The surface this binder covers is a stretch of β-strands and neighbouring loops, where exposed aromatic rings lie among acidic side chains. It belongs to a DUF6984 family protein from Campylobacter, and the binder is an antibody Fv.

Target sequence, possibly one domain of the protein: MRKIRPITTDELRLLNQILKNVYQLRKDRFFYVYEVVTLNDGGMGSFCFYYNNGVDPGKLEDKVYAIGEIEFFDIDNVGCLATLYAYNDNRVAELDIWKYDFSQLKQIPKYF

Starting Fv: VH: EVQLVESGGGLVQPGKSLKLSCEASGFKISDSWMHWVRQAPGRGLESVAYIGRVGSDLKYADAVKGRFTVSRDNAKNLLFLQMNILKSEDTAMYYCARLSKGKGYWGQGTMVTVSS VL: DIQMTQSPSSLPASLGDRVTINCQASQDSLSGPNWYQQKPGKAPKLLIYYANRLADGVPSRFSGSGSGRDSSFTISSLESEDIGSYYCQQFYKRFATFGPGTKLEIK

Folding the sequences together gives this model.
């Protein structure tokens, strides 16, 4: 949970797809960084954003709001819901992936 | 081994408050969605509240909005339900639950009785 | 928000019978229904998740089928230990909604 790593190309593609839809519906911009921490969710692929001056992902004291979501299917045909959360100051906080059978995510789609 | 243990139930008069606690072991509550579910005597299961993983993503049943507050202490691995302005219809066994990961983990429940 | 129904509300059955319980929801969900068993005086136990997946340690005589709006739960050959109440449950934006329950009794 606490190992800081670069966001992957697949994760960034998913993030940007959600943000594209969000931007079309909202006038505010959302901000993110390229350092993330994988959440211990059983391999479903959820992660949160690590800000250098910032928030320990293990401290859940700040309110977050769901700002956008997308449904997709994993390559094993199990449905997934990706939900993007942000803080009140429009910093992106978490990209949560719920694979509906709770199994490990195999592949983030190349196309949405 | 995953365990959930509720406490704080009891007999209380209408209009009063109670705070329920749930101690989790075998996992970090910050890694899971957590739920409060209640069951009135002889009745079915009813979800009361939900709390998410990162930040405080909160949801409540309509019957308890404005009266109940879910919260947690991640350092102590505790989940809470603050119940204010209690009514007789809140009389129920209250369970804390982890309803994710293809498994259902429930505590044994704590009984709340609201009666004059 | 979401209304769920179950039929029948009470189900007397004999040992060895095939038992089916139905669940309907007012709103679709791709997460499928979960099915819980609750024995008297006990916490609920997850039997089926994602419409048709067996939970850990659950016997193969239990099964589920269908989807978010219309689903069913089956016990292929009823055993005496299966007495209890059965609930369907779905998630809507991670909030759990339960059906009203079916009480299964051995006649």

All structures and outcomes here are computational predictions, and none has been tested at the bench. Numbering runs sequentially along each chain rather than following an antibody scheme. Binder residues always carry VH or VL, and residues without a prefix are the target's.

In the starting design, our first lead, VH R53 forms salt bridges with E94 and D96, and VL R94 also pairs with D96. VH W33 and VL F91 rest against W98, while VL Y50 lies on V78, Y100 and D101.

## Mutant 1

What does VH S56->T + VH G102->R do?

Result: Predicted binding is essentially unchanged, so the lead stays. In CDR-H2, threonine trades a backbone hydrogen bond with D62 for one to the V64 backbone and touches K63. The CDR-H3 arginine reaches D101 and F102. Losses elsewhere, including the bond from VL R94 to Y85, may cancel these gains.

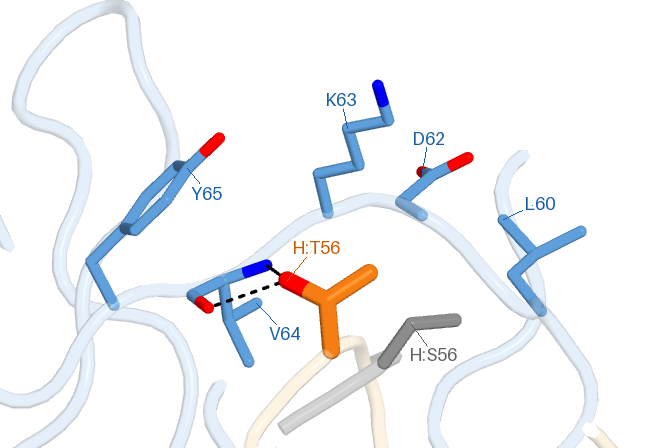
VH S56->T beside D62, K63 and V64, with the old side chain gray, the new one orange and target residues blue. In every panel, a dashed line is a polar contact in that particular model; a bond that most other predictions lack is treated as absent in the text.

## Mutant 2

How does VH S30->R + VH G55->Y + VL Y50->I fare?

Result: It is predicted to bind worse and is dropped. The new CDR-H2 tyrosine settles against V64, Y87 and their neighbours, while the CDR-H1 arginine finds no partner. In CDR-L2, isoleucine gives up V78 and tyrosine's hydrogen bond to the G79 backbone, which may outweigh the added packing.

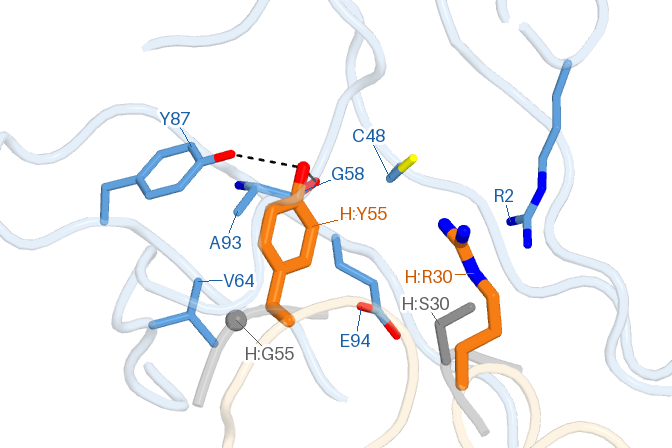
VH G55->Y + VH S30->R, with R2, V64, Y87 and E94.

## Mutant 3

What happens with VH S30->E + VH W33->Y, both in CDR-H1?

Result: The pair is predicted to improve binding and enters the current lead. Glutamate forms a salt bridge with K59, where serine had no lasting contact, and tyrosine lies against D96, whereas tryptophan lay against W98. The Fv shifts, and VH K101 now pairs with D41 and D96. Better charge pairing is a plausible cause, though neither substitution is tested alone.

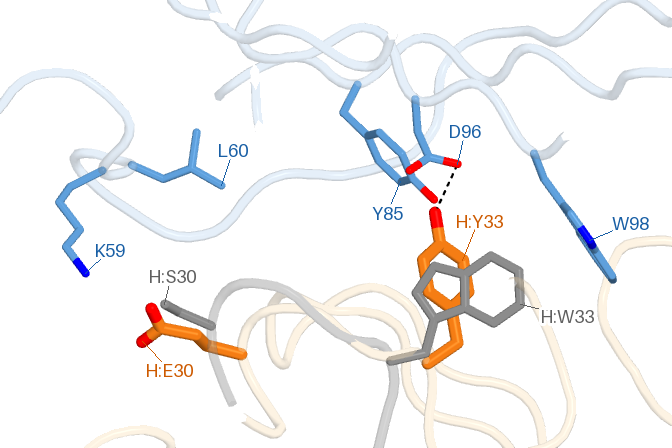
VH W33->Y + VH S30->E, with K59, D96 and W98.

## Mutant 4

Does VH G55->P + VL F91->W + VL R94->K help or hurt?

Result: The set is predicted to impair binding and is not kept. Proline only grazes L60, and tryptophan meets W98 as phenylalanine did. The CDR-L3 lysine hydrogen-bonds to T83 and Y85 but lacks arginine's salt bridge to D96, a possible reason for the decline.

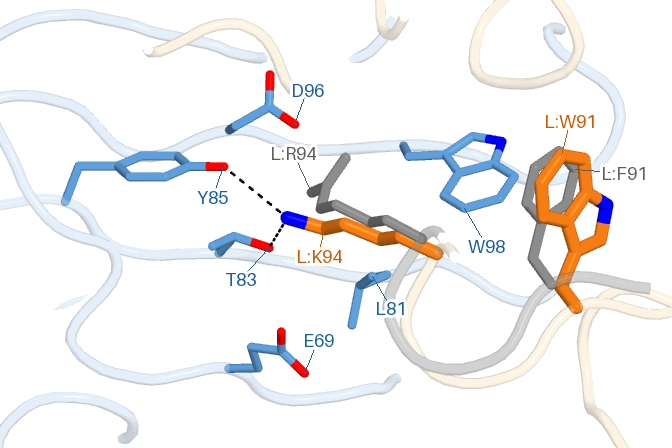
VL R94->K + VL F91->W, with T83, Y85, D96 and W98.

## Mutant 5

What would you expect from VH D57->S + VL R53->Y + VL R94->S?

Result: This mutant is predicted to bind far worse, and it cannot be placed reliably on the target. In the lead, VH D57 hydrogen-bonds to Y85, and the two arginines pair with D101 and D96. Removing two positive charges that face an acidic surface is probably costly.

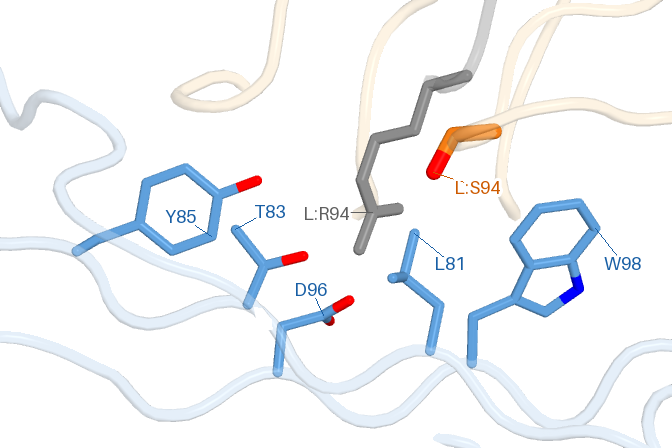
VL R94->S, with T83, D96 and W98.

## Mutant 6

Where does VH S56->R + VL L30->Q take the design?

Result: The lead stays, as the pair is predicted to impair binding. Arginine lies along D62 and K63 without serine's bond to the V64 backbone. In CDR-L1, polar glutamine loses leucine's contact with the F73 ring. The salt bridge from VL R94 to D96 also disappears, so several losses could contribute.

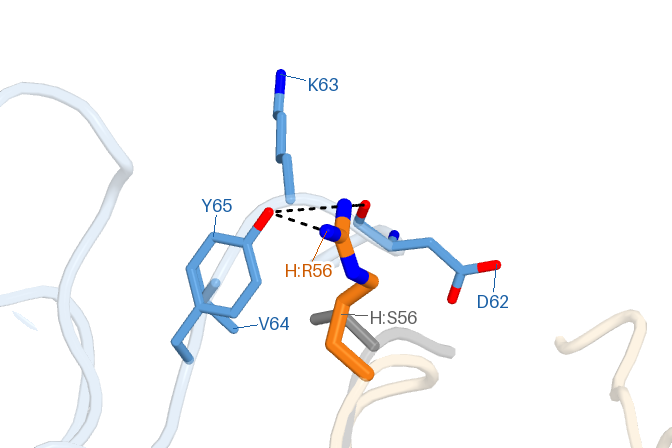
VH S56->R beside D62, K63 and V64.

## Mutant 7

What follows from VH V54->D + VH S100->R + VL Y50->W?

Result: The Fv is predicted to bind much worse, and in a different orientation. Aspartate loses valine's hydrophobic contacts with L60 and V64, and arginine touches D101 where serine touched W98. Of tyrosine's partners, tryptophan retains only Y100. A charge on a greasy patch or an oversized ring might each displace the binder.

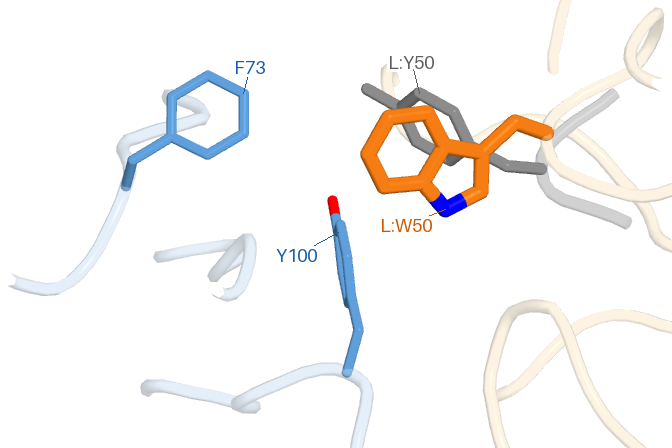
VL Y50->W in overlaid structures, with F73 and Y100.

## Mutant 8

How about VH D31->V + VH K101->N + VL R94->S?

Result: These substitutions are predicted to impair binding severely, and no dependable complex emerges. Each removes a salt-bridging residue: in the lead, VH D31 pairs with R2, VH K101 with D41 and D96, and VL R94 with D96. Neutral side chains presumably cannot replace that network.

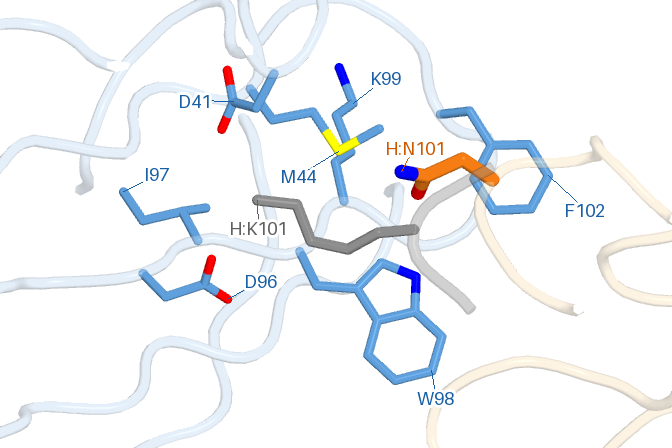
VH K101->N overlaid on the lead, with D41, M44, D96 and W98.

## Mutant 9

What is the effect of VH Y33->L + VL Y49->S + VL Y50->V?

Result: Without these three tyrosines, the Fv is predicted to bind worse. Leucine touches W98 instead of D96, and the framework serine no longer reaches D101 or F102. Valine keeps Y100 and D101 but loses V78 and the G79 bond, just as isoleucine did. Smaller side chains seem to cover this area less well.

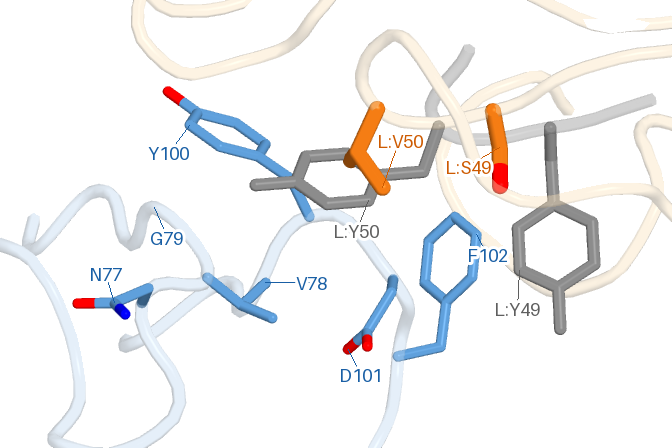
VL Y50->V + VL Y49->S, with V78, G79, Y100, D101 and F102.

## Mutant 10

How does VH S56->N + VL Y50->F compare with the lead?

Result: It is predicted to bind worse. Phenylalanine preserves tyrosine's packing but has no hydroxyl to offer G79. Asparagine merely brushes D62, giving up K63 and the V64 bond, and the Fv shifts. The hydrogen bonds to the target's backbone may matter, although their effects cannot be separated here.

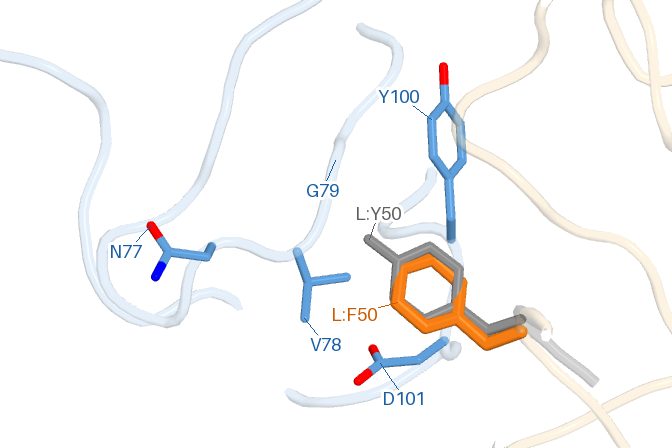
VL Y50->F beside V78, G79, Y100 and D101.

## Mutant 11

What comes of VH E30->D + VH K101->L + VL Y50->N?

Result: The mutant is predicted to bind far worse, and it docks differently. The shorter aspartate no longer pairs with K59, leucine keeps none of lysine's contacts, and asparagine only skims Y100. Losing three separate footholds at once may explain the rearrangement.

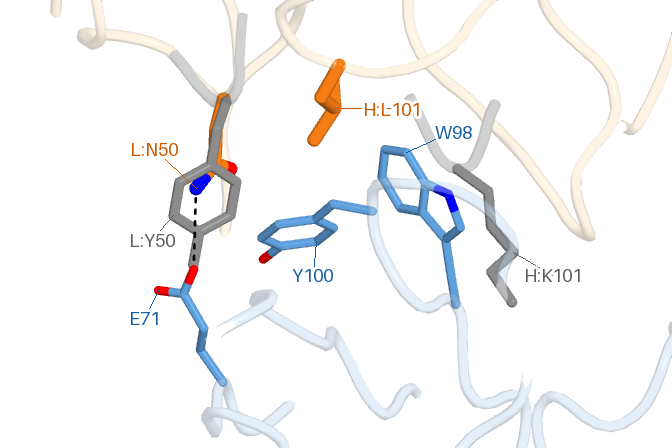
VH K101->L + VL Y50->N in overlaid structures, with E71, W98 and Y100.

## Mutant 12

Which way does VH R53->P + VL Y50->L + VL R94->F go?

Result: It is predicted to impair binding greatly, leaving the Fv's placement too uncertain to read new contacts. The original residues supply salt bridges to E94 and D96 and hydrogen bonds to G79 and T83. Nonpolar side chains can make none of these, which likely accounts for the loss.

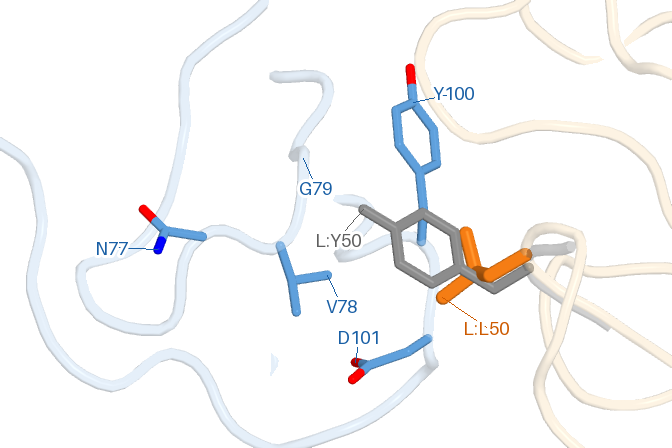
VL Y50->L overlaid on the lead, with V78, G79, Y100 and D101.

## Mutant 13

What does VH Y50->R + VL Y49->L + VL R94->Y bring?

Result: The combination is predicted to bind worse. Neither residue at VH 50 holds a contact with the target, and VL L49 still touches D101 and F102. VL Y94 keeps W98 but replaces the D96 salt bridge with a hydrogen bond. That missing charge is a suspect, as are lost contacts elsewhere, such as VH Y33 with D96.

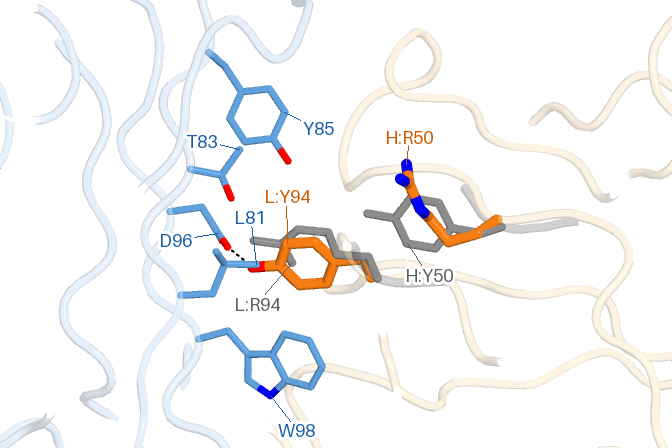
VL R94->Y + VH Y50->R, with L81, D96 and W98.

## Mutant 14

What if we make VH K101->W + VL S31->Y?

Result: The pair is predicted to impair binding sharply. The CDR-L1 tyrosine gains W98 and a hydrogen bond to Y100. Tryptophan, however, lies against D41, G42 and F102 without lysine's salt bridges to D41 and D96. Extra aromatic contact apparently does not make up for the charge.

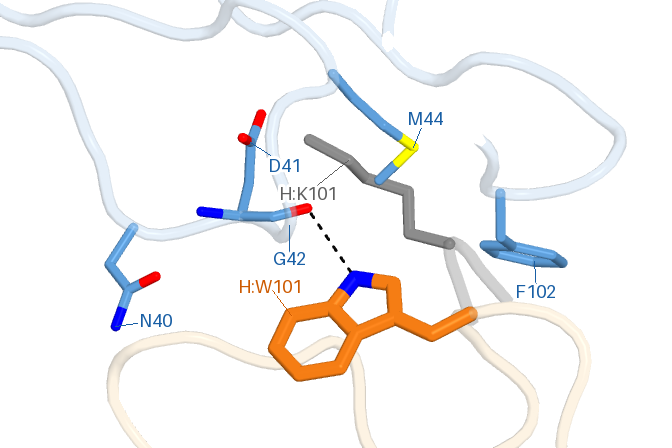
VH K101->W in overlaid structures, with D41, G42 and F102.

## Mutant 15

How does VH G55->P + VH L99->Y + VL R94->K turn out?

Result: It is predicted to bind better and becomes the current lead. Proline rests on L60 and E61, and the CDR-H3 tyrosine reaches F102, where leucine had no stable contact. VL K94 holds both W98 and the D96 salt bridge, while VH K101 moves over to F102 and S103.

Mutant 4 carries the same proline and lysine, so context matters. The difference may lie in the new tyrosine or in the preserved salt bridge.

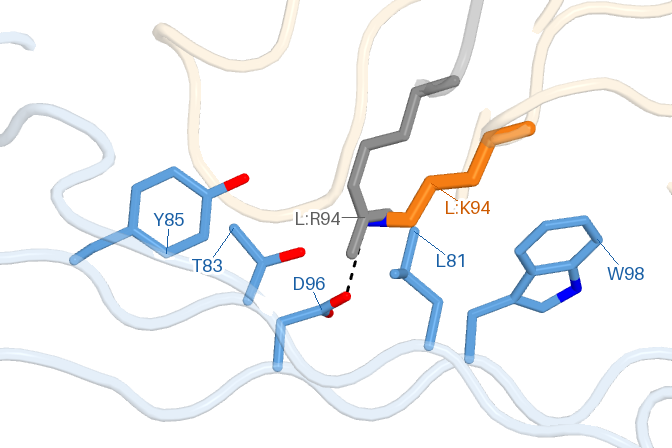
VL R94->K, with T83, Y85, D96 and W98.

## Mutant 16

What do you make of VH K101->R + VL L30->V?

Result: Predicted binding stays about level, and the lead is retained. Arginine touches F102 and S103 as lysine does. Valine keeps F73 and Y100 and adds E71 and G79, with no evident net benefit. Both substitutions preserve the side chain's character, which may be why they are tolerated.

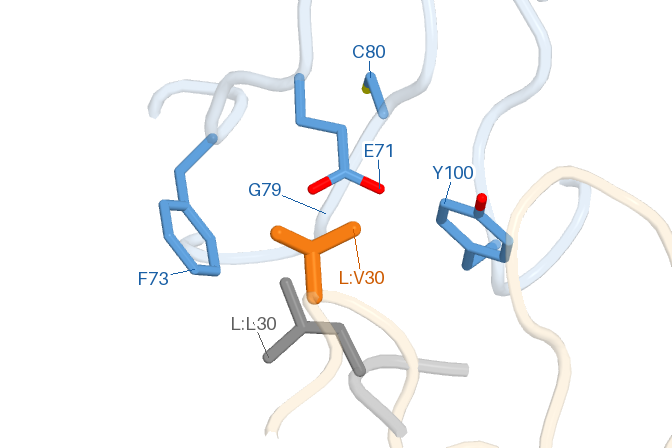
VL L30->V beside E71, F73, G79 and Y100.

## Mutant 17

What happens with VH V54->P + VL R53->K + VL F91->W?

Result: The set is predicted to improve binding and is carried forward. Proline keeps valine's contacts with Y85 and E94 and adds V64. Lysine maintains the D101 salt bridge, and tryptophan stays on W98 but loses F102. Adjacent prolines might steady CDR-H2, but the modest contact changes do not clearly explain the gain.

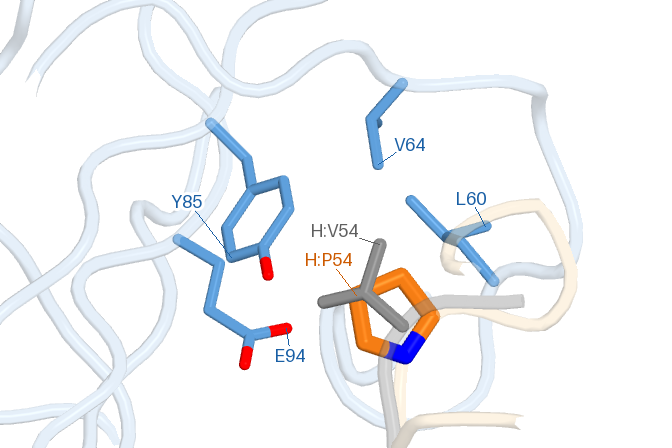
VH V54->P beside V64, Y85 and E94.

## What this target wants

Mutant 17 is the best design overall and is predicted to bind far better than the start. It combines the substitutions of mutants 3, 15 and 17.

Final Fv: VH: EVQLVESGGGLVQPGKSLKLSCEASGFKIEDSYMHWVRQAPGRGLESVAYIGRPPSDLKYADAVKGRFTVSRDNAKNLLFLQMNILKSEDTAMYYCARYSKGKGYWGQGTMVTVSS VL: DIQMTQSPSSLPASLGDRVTINCQASQDSLSGPNWYQQKPGKAPKLLIYYANKLADGVPSRFSGSGSGRDSSFTISSLESEDIGSYYCQQWYKKFATFGPGTKLEIK

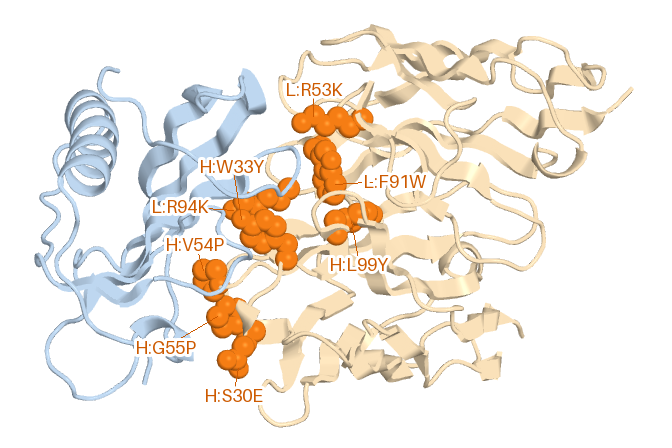
The whole final complex, with the target pale blue, the binder pale orange and side chains that differ from the start as orange spheres.

The predictions favor positive charges facing the target's acids: VH R53 at E94 and D96, VL K93 at E69, and lysine or arginine at VL 94 and VL 53 for D96 and D101, respectively. They also favor lysine or arginine at VH 101, although its final contacts with F102 and S103 do not show why charge should matter. VH E30 supplies the opposite charge for K59.

Among these charges, the favored design sets rings against rings, with VH Y33, VH Y99 and VL W91 covering W98 and F102. Tyrosine is preferred at VL 50, where it alone among the residues tried both packs and bonds to the G79 backbone. Aliphatic side chains suit VL 30 and VH 54, and a small hydroxyl-bearing one suits VH 56.

Because the substitutions come in groups, these preferences are inferences. With that caution, the predictions argue against neutralizing VH 101 or VL 94, replacing VL Y50, or adding bulk at the expense of a salt bridge or a hydrogen bond to the target's backbone.